The starting design is a 67-residue minibinder that lays its second helix across a TraR/DksA family transcriptional regulator from Thiocapsa. All structures and binding effects described here are inferred by computation, and none has been measured.

Target sequence: MTSDPRTYGERLQSELDALIIDIAESNDAGGTVELDQTRVGRLSRMDAMQQQAMAKNTHERYGIRRRQIEAALARIEAGTFGLCCLCREPLDSERLDSDPAVVFCADCAEAREQERGQR

Starting binder sequence: PPYGGYREDVEDIVEVVQELYPHLDPDEVEMFIYANLEVNEEFRELFLKLIEADEEEMKRLIRKYLQ

Backbone model:
């Protein structure tokens, strides 16, 4: 397996293309809400509200992921792909193979998680 | 390190995002913030507004951005 940024760029673009479709489908689901709530009663109304909340949560997660992928593609263009955003050390190939959109090395990721856990 | 002087500001933003969107992974939110600060001029403009904002304005901007 090579660490060629173009190979990772192809994977990132493929994921972005699929994600754009998922995002479009999540917007369509939110825009085509069934209006027959008065027929089905209180419990079905609660299920519809839960489904709407889950759809919004999914849309927001997709939005974060889309922005991460777009940033990774921009880093390829800028020549900084594969460098940790915090310490500027090279990211290891195992992390990049697992997810080409990662931007923290393992050490920085652990340090950030520990600092957050002190909340 | 770039943007290291903003570490507390980023933590404040991640905390507000976590309050508004508890389903989002704060590690992923932090990663997208730093990645976009590096390469995304429009995001840098939003970030400067966020760090100047009080909590209610920060929530408004975040909701608008993630809408």
């Amino acid at each position: 397996m090579t660490s060629d940024p173009r190979t990772y760029g192809e994977r990132l673009q493929s994921e972005l293309d699929a994600l754009i479709i998922d995002i479009a489908e999540s917007n369509d689901a939110g825009g085509t809400v069934e209006l027959d709530q008065t027929r089905v009663g209180r419990l079905s109304r609660m299920d519809a509200m839960q489904q709407q909340a889950m759809a919004k949560n999914t849309h927001e997660r997709y939005g974060i992921r889309r922005r991460q992928i777009e940033a990774a593609l921009a880093r390829i263009e800028a020549g900084t792909f594969g460098l940790c955003c915090l310490c500027r050390e090279p990211l290891d190939s195992e992390r990049l193979d697992s997810d080409p959109a990662v931007v923290f090395c393992a050490d920085c990721a652990e340090a950030r998680e520990q600092e957050r856990g002190q909340r | 390190p770039p943007y290291g002087g903003y570490r507390e500001d980023v933590e404040d933003i991640v905390e507000v995002v976590q309050e508004l969107y508890p389903h989002l992974d704060p590690d992923e939110v932090e990663m997208f913030i730093y990645a976009n600060l590096e390469v995304n001029e429009e995001f840098r403009e939003l970030f400067l507004k966020l760090i100047e904002a009080d909590e209610e304005e920060m929530k408004r901007l975040i909701r608008k951005y993630l809408q």

Along that helix, the binder's Met31, Tyr34 and Ala35 cover a hydrophobic patch formed by target Leu86, Val103 and Phe104, while binder Phe32 rests against target Ile64, Arg67 and Gln68. Acidic side chains flank this core: binder Glu30 pairs with target Arg112 and Arg116, and binder Glu38 with target Arg75 and Arg88. The binder's first helix adds charged contacts, the following loop lies over target Glu60, and Tyr65 in the binder's fourth helix meets target Arg67. Each candidate below is made by mutating the best design so far.

The first candidate changes Pro26 to Lys, Asn36 to Lys, Glu38 to Phe and Leu66 to Gln. Predicted affinity decreases sharply. The model cannot place this binder reliably, so its new contacts are unknown. Phenylalanine cannot replace the salt bridges from Glu38 to target Arg75 and Arg88, and both lysines occupy positions that lay near target arginines, so a charge mismatch is plausible.

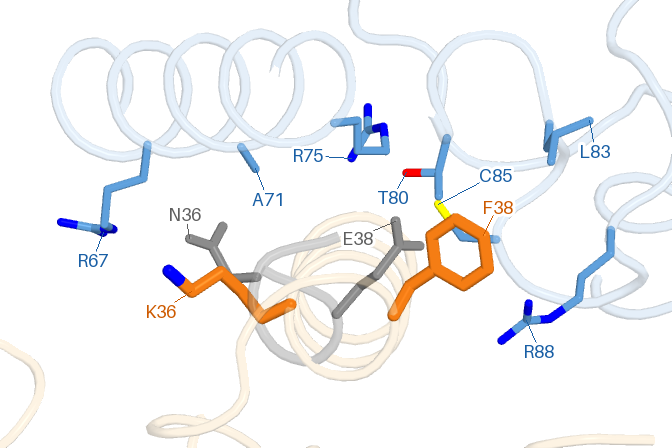
Glu38 to Phe and Asn36 to Lys near target Arg67, Arg75 and Arg88, with old side chains in gray, new ones in orange and target residues in blue. Each close-up shows one of several predicted models, with close polar atoms joined by dashes; the text follows the consensus of the predictions, so the two can differ.

With Tyr21 to His, Phe32 to Met, Ala35 to Val and Leu66 to Ala, the design is far inferior by the score. Position 21 lets go of target Glu60, and Met32 keeps target Arg67 but loses Ile64 and Gln68. Val35 reaches target Ala71 and Arg75 as well as Val103, though added contact from a branched side chain may reflect crowding.

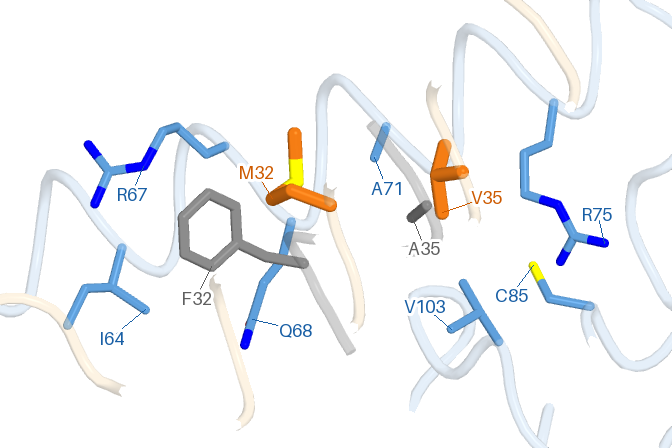
Ala35 to Val and Phe32 to Met beside target Ile64, Arg67, Ala71 and Val103.

Combining Pro1 to Val, Val14 to Thr, Leu24 to Lys and Tyr65 to Pro gives a candidate much less likely to bind, by the model. No dependable complex emerges. Lysine puts a charge where leucine lay against target Glu60, Arg61 and Ile64, while proline removes the ring that met target Arg67 and may distort the helix.

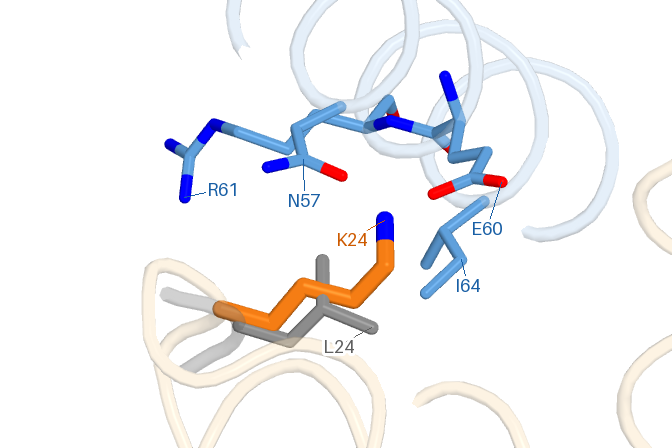
Leu24 to Lys with target Asn57, Glu60, Arg61 and Ile64.

The next candidate carries Gly4 to Ala, Arg7 to Lys, Glu15 to Asp and Asn36 to Trp. Predicted affinity increases. Where asparagine only grazed target Arg67 and Ala71, Trp36 lies against both and hydrogen-bonds to the Arg67 backbone. Asp15 gains a salt bridge to target Arg119, Lys7 preserves the one to target Glu115, and Ala4 has no stable partner. The broad ring and the new charge pair are both plausible contributors. All four mutations pass into the best design so far.

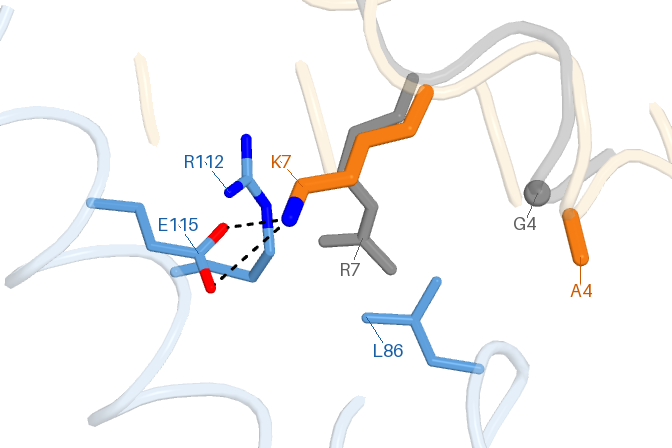
Arg7 to Lys and Gly4 to Ala with target Leu86, Arg112 and Glu115.

Changing Glu38 to Gln and Leu66 to Ala makes that design far inferior by the score. Its placement on the target becomes uncertain. Glutamine has the shape of glutamate without the charge that attracted target Arg75 and Arg88, which suggests a cause, although shortening Leu66 near target Ile64 may also matter.

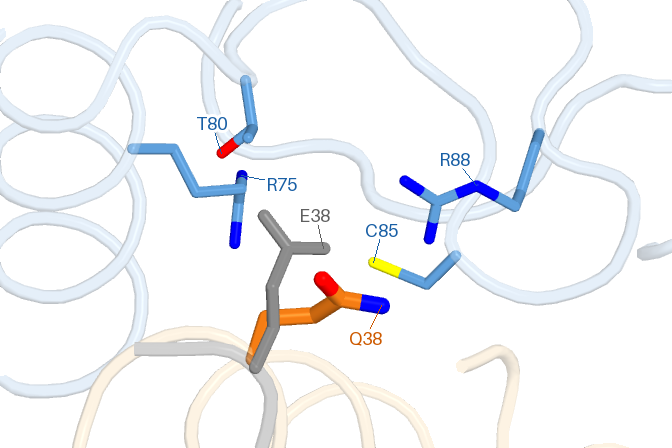
Glu38 to Gln among target Arg75, Thr80, Cys85 and Arg88.

When Val14 to Tyr is paired with Leu24 to Phe, predicted affinity decreases. Tyr14 now leans on target Arg116, and Phe24 meets the same target residues as leucine did. Elsewhere, binder Trp36 loses its hydrogen bond to the backbone of target Arg67, so the larger rings may shift how the binder sits.

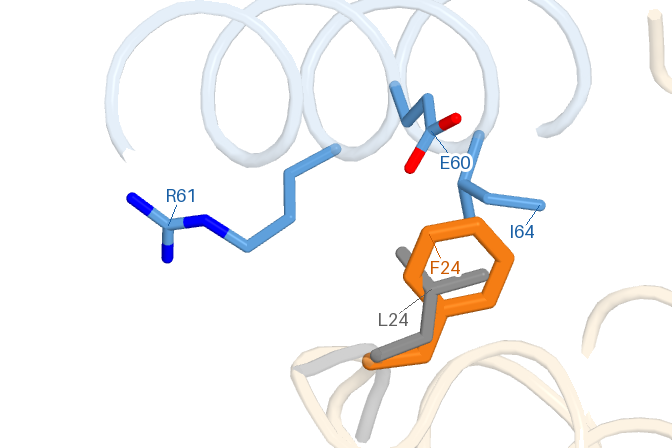
Leu24 to Phe beside target Glu60, Arg61 and Ile64.

A candidate with Glu11 to Thr, Asp15 to Asn, Tyr34 to Gln and Glu38 to Ala is much less likely to bind, by the model. Without a trustworthy structure, only the old contacts offer clues. The mutations remove acids that paired with target Arg75, Arg88, Arg112 and Arg119, along with the ring covering target Leu86 and Phe104. Their effects cannot be separated.

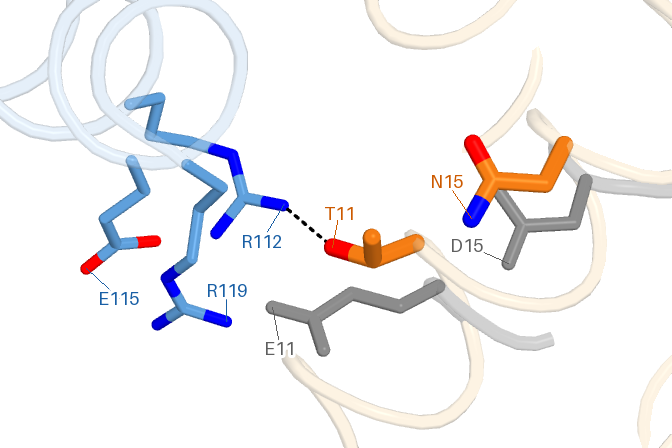
Glu11 to Thr and Asp15 to Asn near target Arg112, Glu115 and Arg119.

Next come Tyr21 to Trp, Glu28 to Ala, Glu30 to Leu and Met31 to Leu, and predicted affinity decreases greatly. Trp21 still meets target Glu60, and Ala28 retains the backbone hydrogen bond to target Gln68. The likelier costs are at Leu30, which cannot form salt bridges with target Arg112 and Arg116, and Leu31, which loses target Phe104. Other binder acids pick up those arginines, apparently without making up the difference.

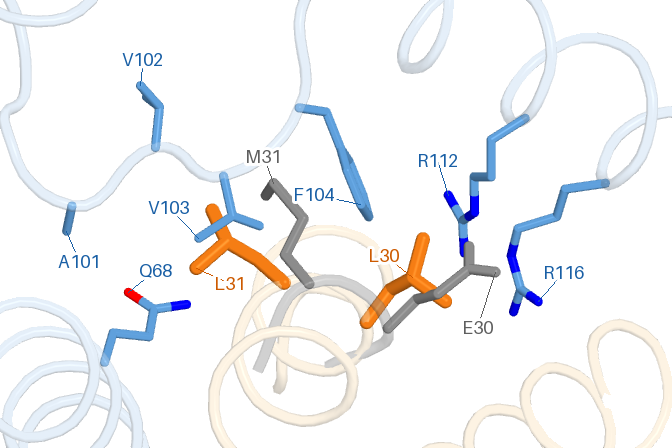
Glu30 to Leu and Met31 to Leu with target Val103, Phe104, Arg112 and Arg116.

The pair Pro26 to Phe and Tyr65 to Gln is inferior by the score. Phe26 touches target Arg116, as proline did. Gln65 keeps a backbone hydrogen bond to target Arg67 but no longer lies against it. An aromatic ring offers arginine a broad surface, and its loss may explain the decline.

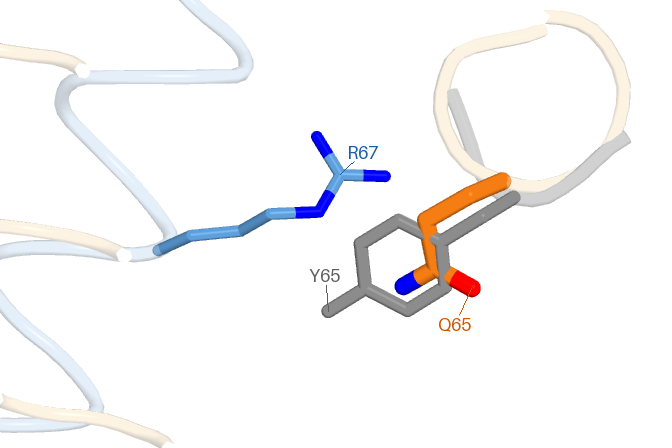
Tyr65 to Gln beside target Arg67.

His23 to Tyr together with Ala35 to Val leaves the design far less likely to bind, by the model. No convincing bound arrangement is found. Histidine fitted against target Asn57, Glu60 and Arg61 and hydrogen-bonded to Glu60, while alanine sat against target Val103. Either replacement may be too bulky for its site.

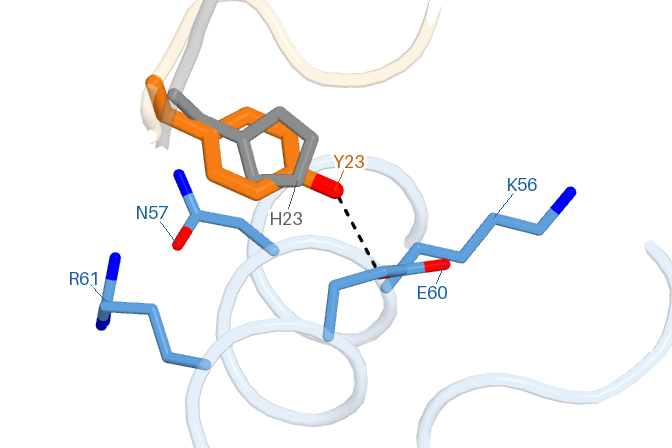
His23 to Tyr with target Lys56, Asn57, Glu60 and Arg61.

Another candidate introduces Lys7 to His, Asp12 to Ile, Tyr21 to Phe and Glu38 to Gln. Predicted affinity decreases steeply. Gln38 hydrogen-bonds to target Arg75 but gives up both salt bridges and the hydrogen bond to target Thr80. His7 loses the salt bridge to target Glu115, while Phe21 stays on target Glu60 and Ile12 makes no lasting contact. Suspicion again falls on neutralizing position 38, though that mutation is not isolated.

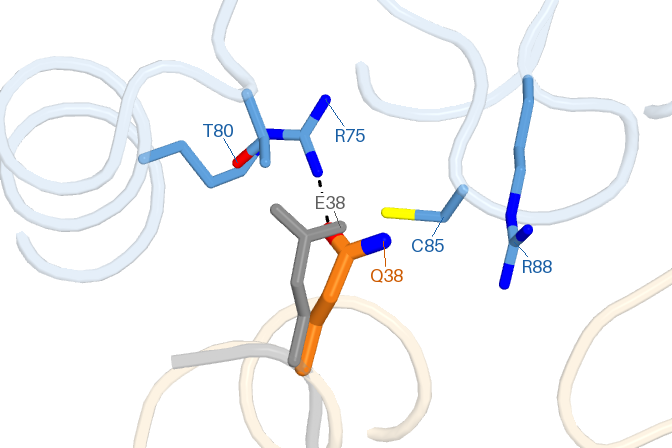
Glu38 to Gln with target Arg75, Thr80 and Arg88.

The set Lys7 to Met, Tyr21 to Glu, Leu24 to Glu and Glu28 to Gln is far inferior by the score. Glu21 brings a negative charge close to target Glu60, and Glu24 retains only target Ile64 among leucine's partners. Binder His23 also stops resting on target Asn57. Acids suit the target's arginine clusters, but in this loop they probably meet repulsion.

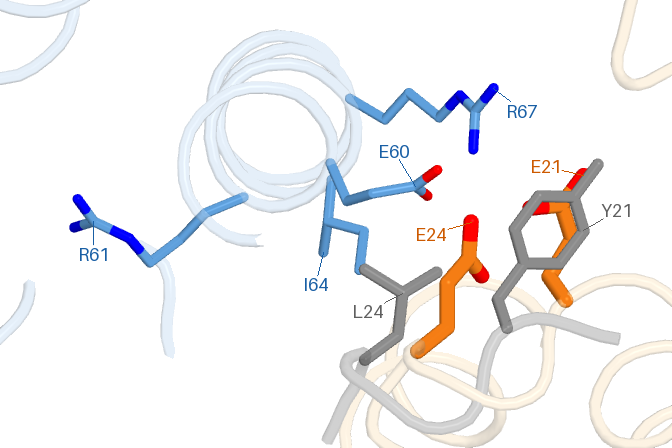
Leu24 to Glu and Tyr21 to Glu near target Glu60, Arg61 and Ile64.

With Glu28 to Gln, Glu30 to Gln, Phe32 to Met and Ala35 to Leu, binding becomes much less likely, by the model. Gln30 trades salt bridges with target Arg112 and Arg116 for a hydrogen bond to Arg116. The other three residues all add contact with target Gln68, and Leu35 also reaches target Ala71 and Arg75. Lost charge or crowding at position 35 could outweigh these additions.

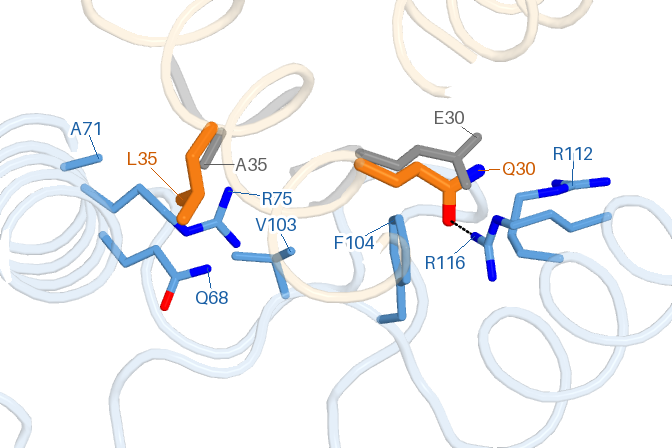
Glu30 to Gln and Ala35 to Leu with target Ala71, Val103, Arg112 and Arg116.

After Asp12 to Gln, Tyr21 to Phe, Pro26 to Ser and Leu66 to Lys, predicted affinity decreases by a wide margin. Local changes are modest, but binder Glu11 and Asp15 both lose their salt bridges to target Arg119, and binder Tyr65 no longer rests on target Arg67. Lys66 also puts a positive charge near that arginine, which may be unfavorable.

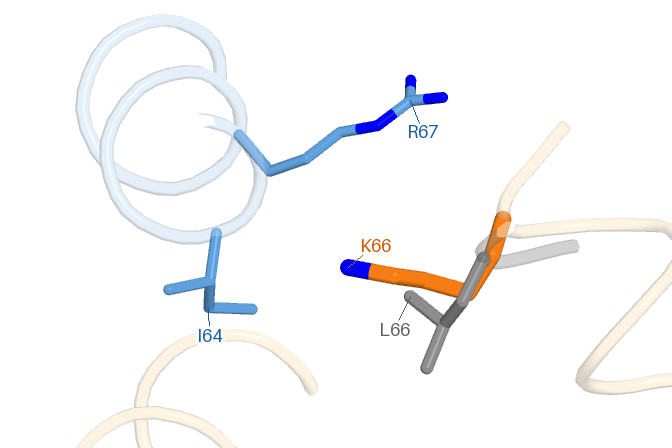
Leu66 to Lys beside target Ile64 and Arg67.

The candidate with Glu11 to Met and Ala35 to Gly is superior by the score. Met11 gives up salt bridges to target Arg112 and Arg119, but lies along target Glu115 and Arg119 without the former like-charge approach to Glu115. Binder Glu8 now pairs with target Arg119. Gly35 only brushes the target, and binder Phe32 regains target Ile64. Relief of repulsion, extra room under the helix, or both may be responsible. This becomes the best design so far.

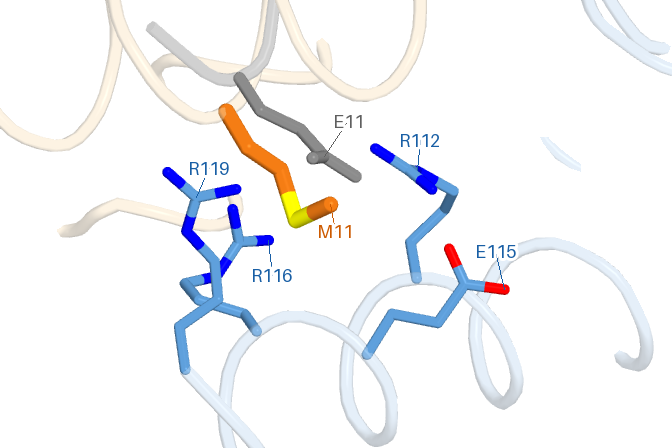
Glu11 to Met among target Arg112, Glu115, Arg116 and Arg119.

Changing Tyr34 to His and Tyr65 to Phe leaves predicted affinity about the same. His34 keeps target Phe104 while losing Leu86. Phe65 still lies against target Arg67, suggesting that the ring matters more than the hydroxyl, and binder Trp36 renews its contacts with that arginine. Neither mutation is carried forward.

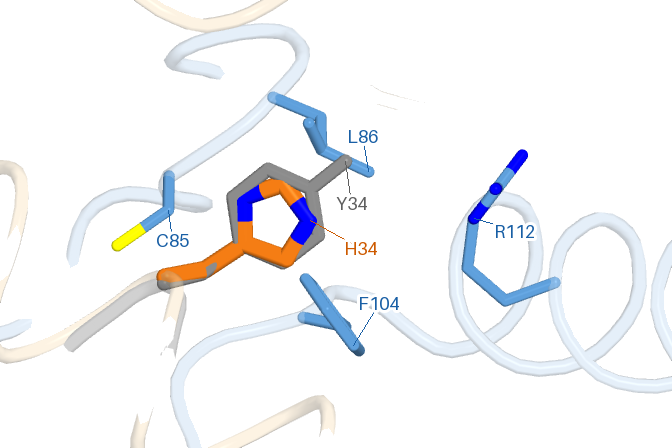
Tyr34 to His near target Cys85, Leu86 and Phe104.

A candidate combining Phe32 to Val, Glu38 to Asp, Arg63 to Glu and Leu66 to Met is more likely to bind, by the model. The shorter Asp38 preserves the salt bridges to target Arg75 and Arg88 and the hydrogen bond to target Thr80, and it adds contact with target Cys85. Val32 keeps target Ile64 and Arg67, while Met66 settles onto Ile64, which leucine only skimmed. Glu63 has no consistent partner, so contacts do not explain any part it plays. All four mutations are kept.

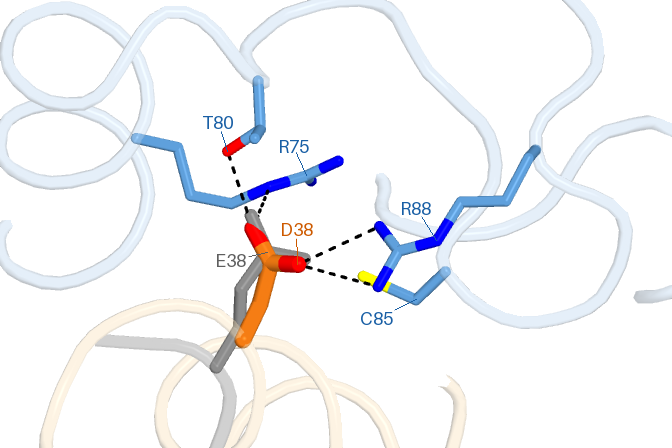
Glu38 to Asp among target Arg75, Thr80, Cys85 and Arg88.

This candidate is the best overall, far superior to the starting design by the score, and its interface is predicted with confidence. It carries Gly4 to Ala, Arg7 to Lys, Glu11 to Met, Glu15 to Asp, Phe32 to Val, Ala35 to Gly, Asn36 to Trp, Glu38 to Asp, Arg63 to Glu and Leu66 to Met.

Final binder sequence: PPYAGYKEDVMDIVDVVQELYPHLDPDEVEMVIYGWLDVNEEFRELFLKLIEADEEEMKRLIEKYMQ

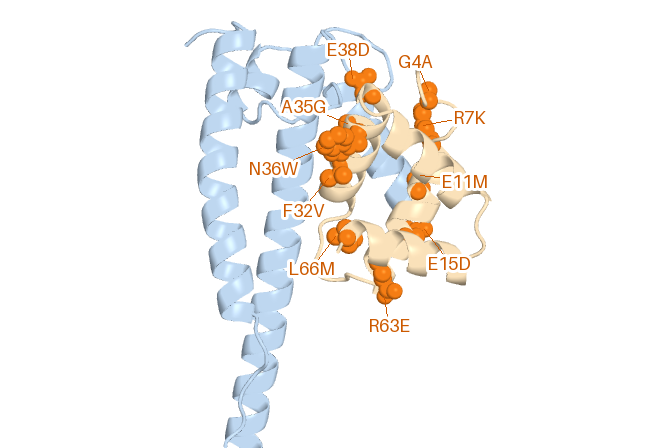
The whole final complex, with the target in pale blue, the binder in pale orange and side chains that differ from the start as orange spheres.

Because the mutations came in groups, the preference at any one position is an inference. The predictions favor acids facing the target's arginine clusters: Asp or Glu at binder position 38 for target Arg75 and Arg88, Glu at 30 for target Arg112 and Arg116, and acids at 8, 12 and 15 for target Arg119. Binder position 11, close to target Glu115, accepts an uncharged methionine.

Between these charges, they favor close nonpolar packing. On the binder, that means Met31 and a ring at 34 over the patch around target Val103 and Phe104, Gly or Ala at 35, and Trp36 against target Ala71. Hydrophobic side chains at binder positions 24, 32 and 66 gather around target Ile64, an aromatic ring at 65 meets target Arg67, and binder His23 hydrogen-bonds to target Asn57 and Glu60.

The changes to avoid in the binder, by these predictions, are neutralizing position 30 or 38, enlarging position 35, removing the ring at 65, putting charge at 21 or 24, and making position 66 small or polar.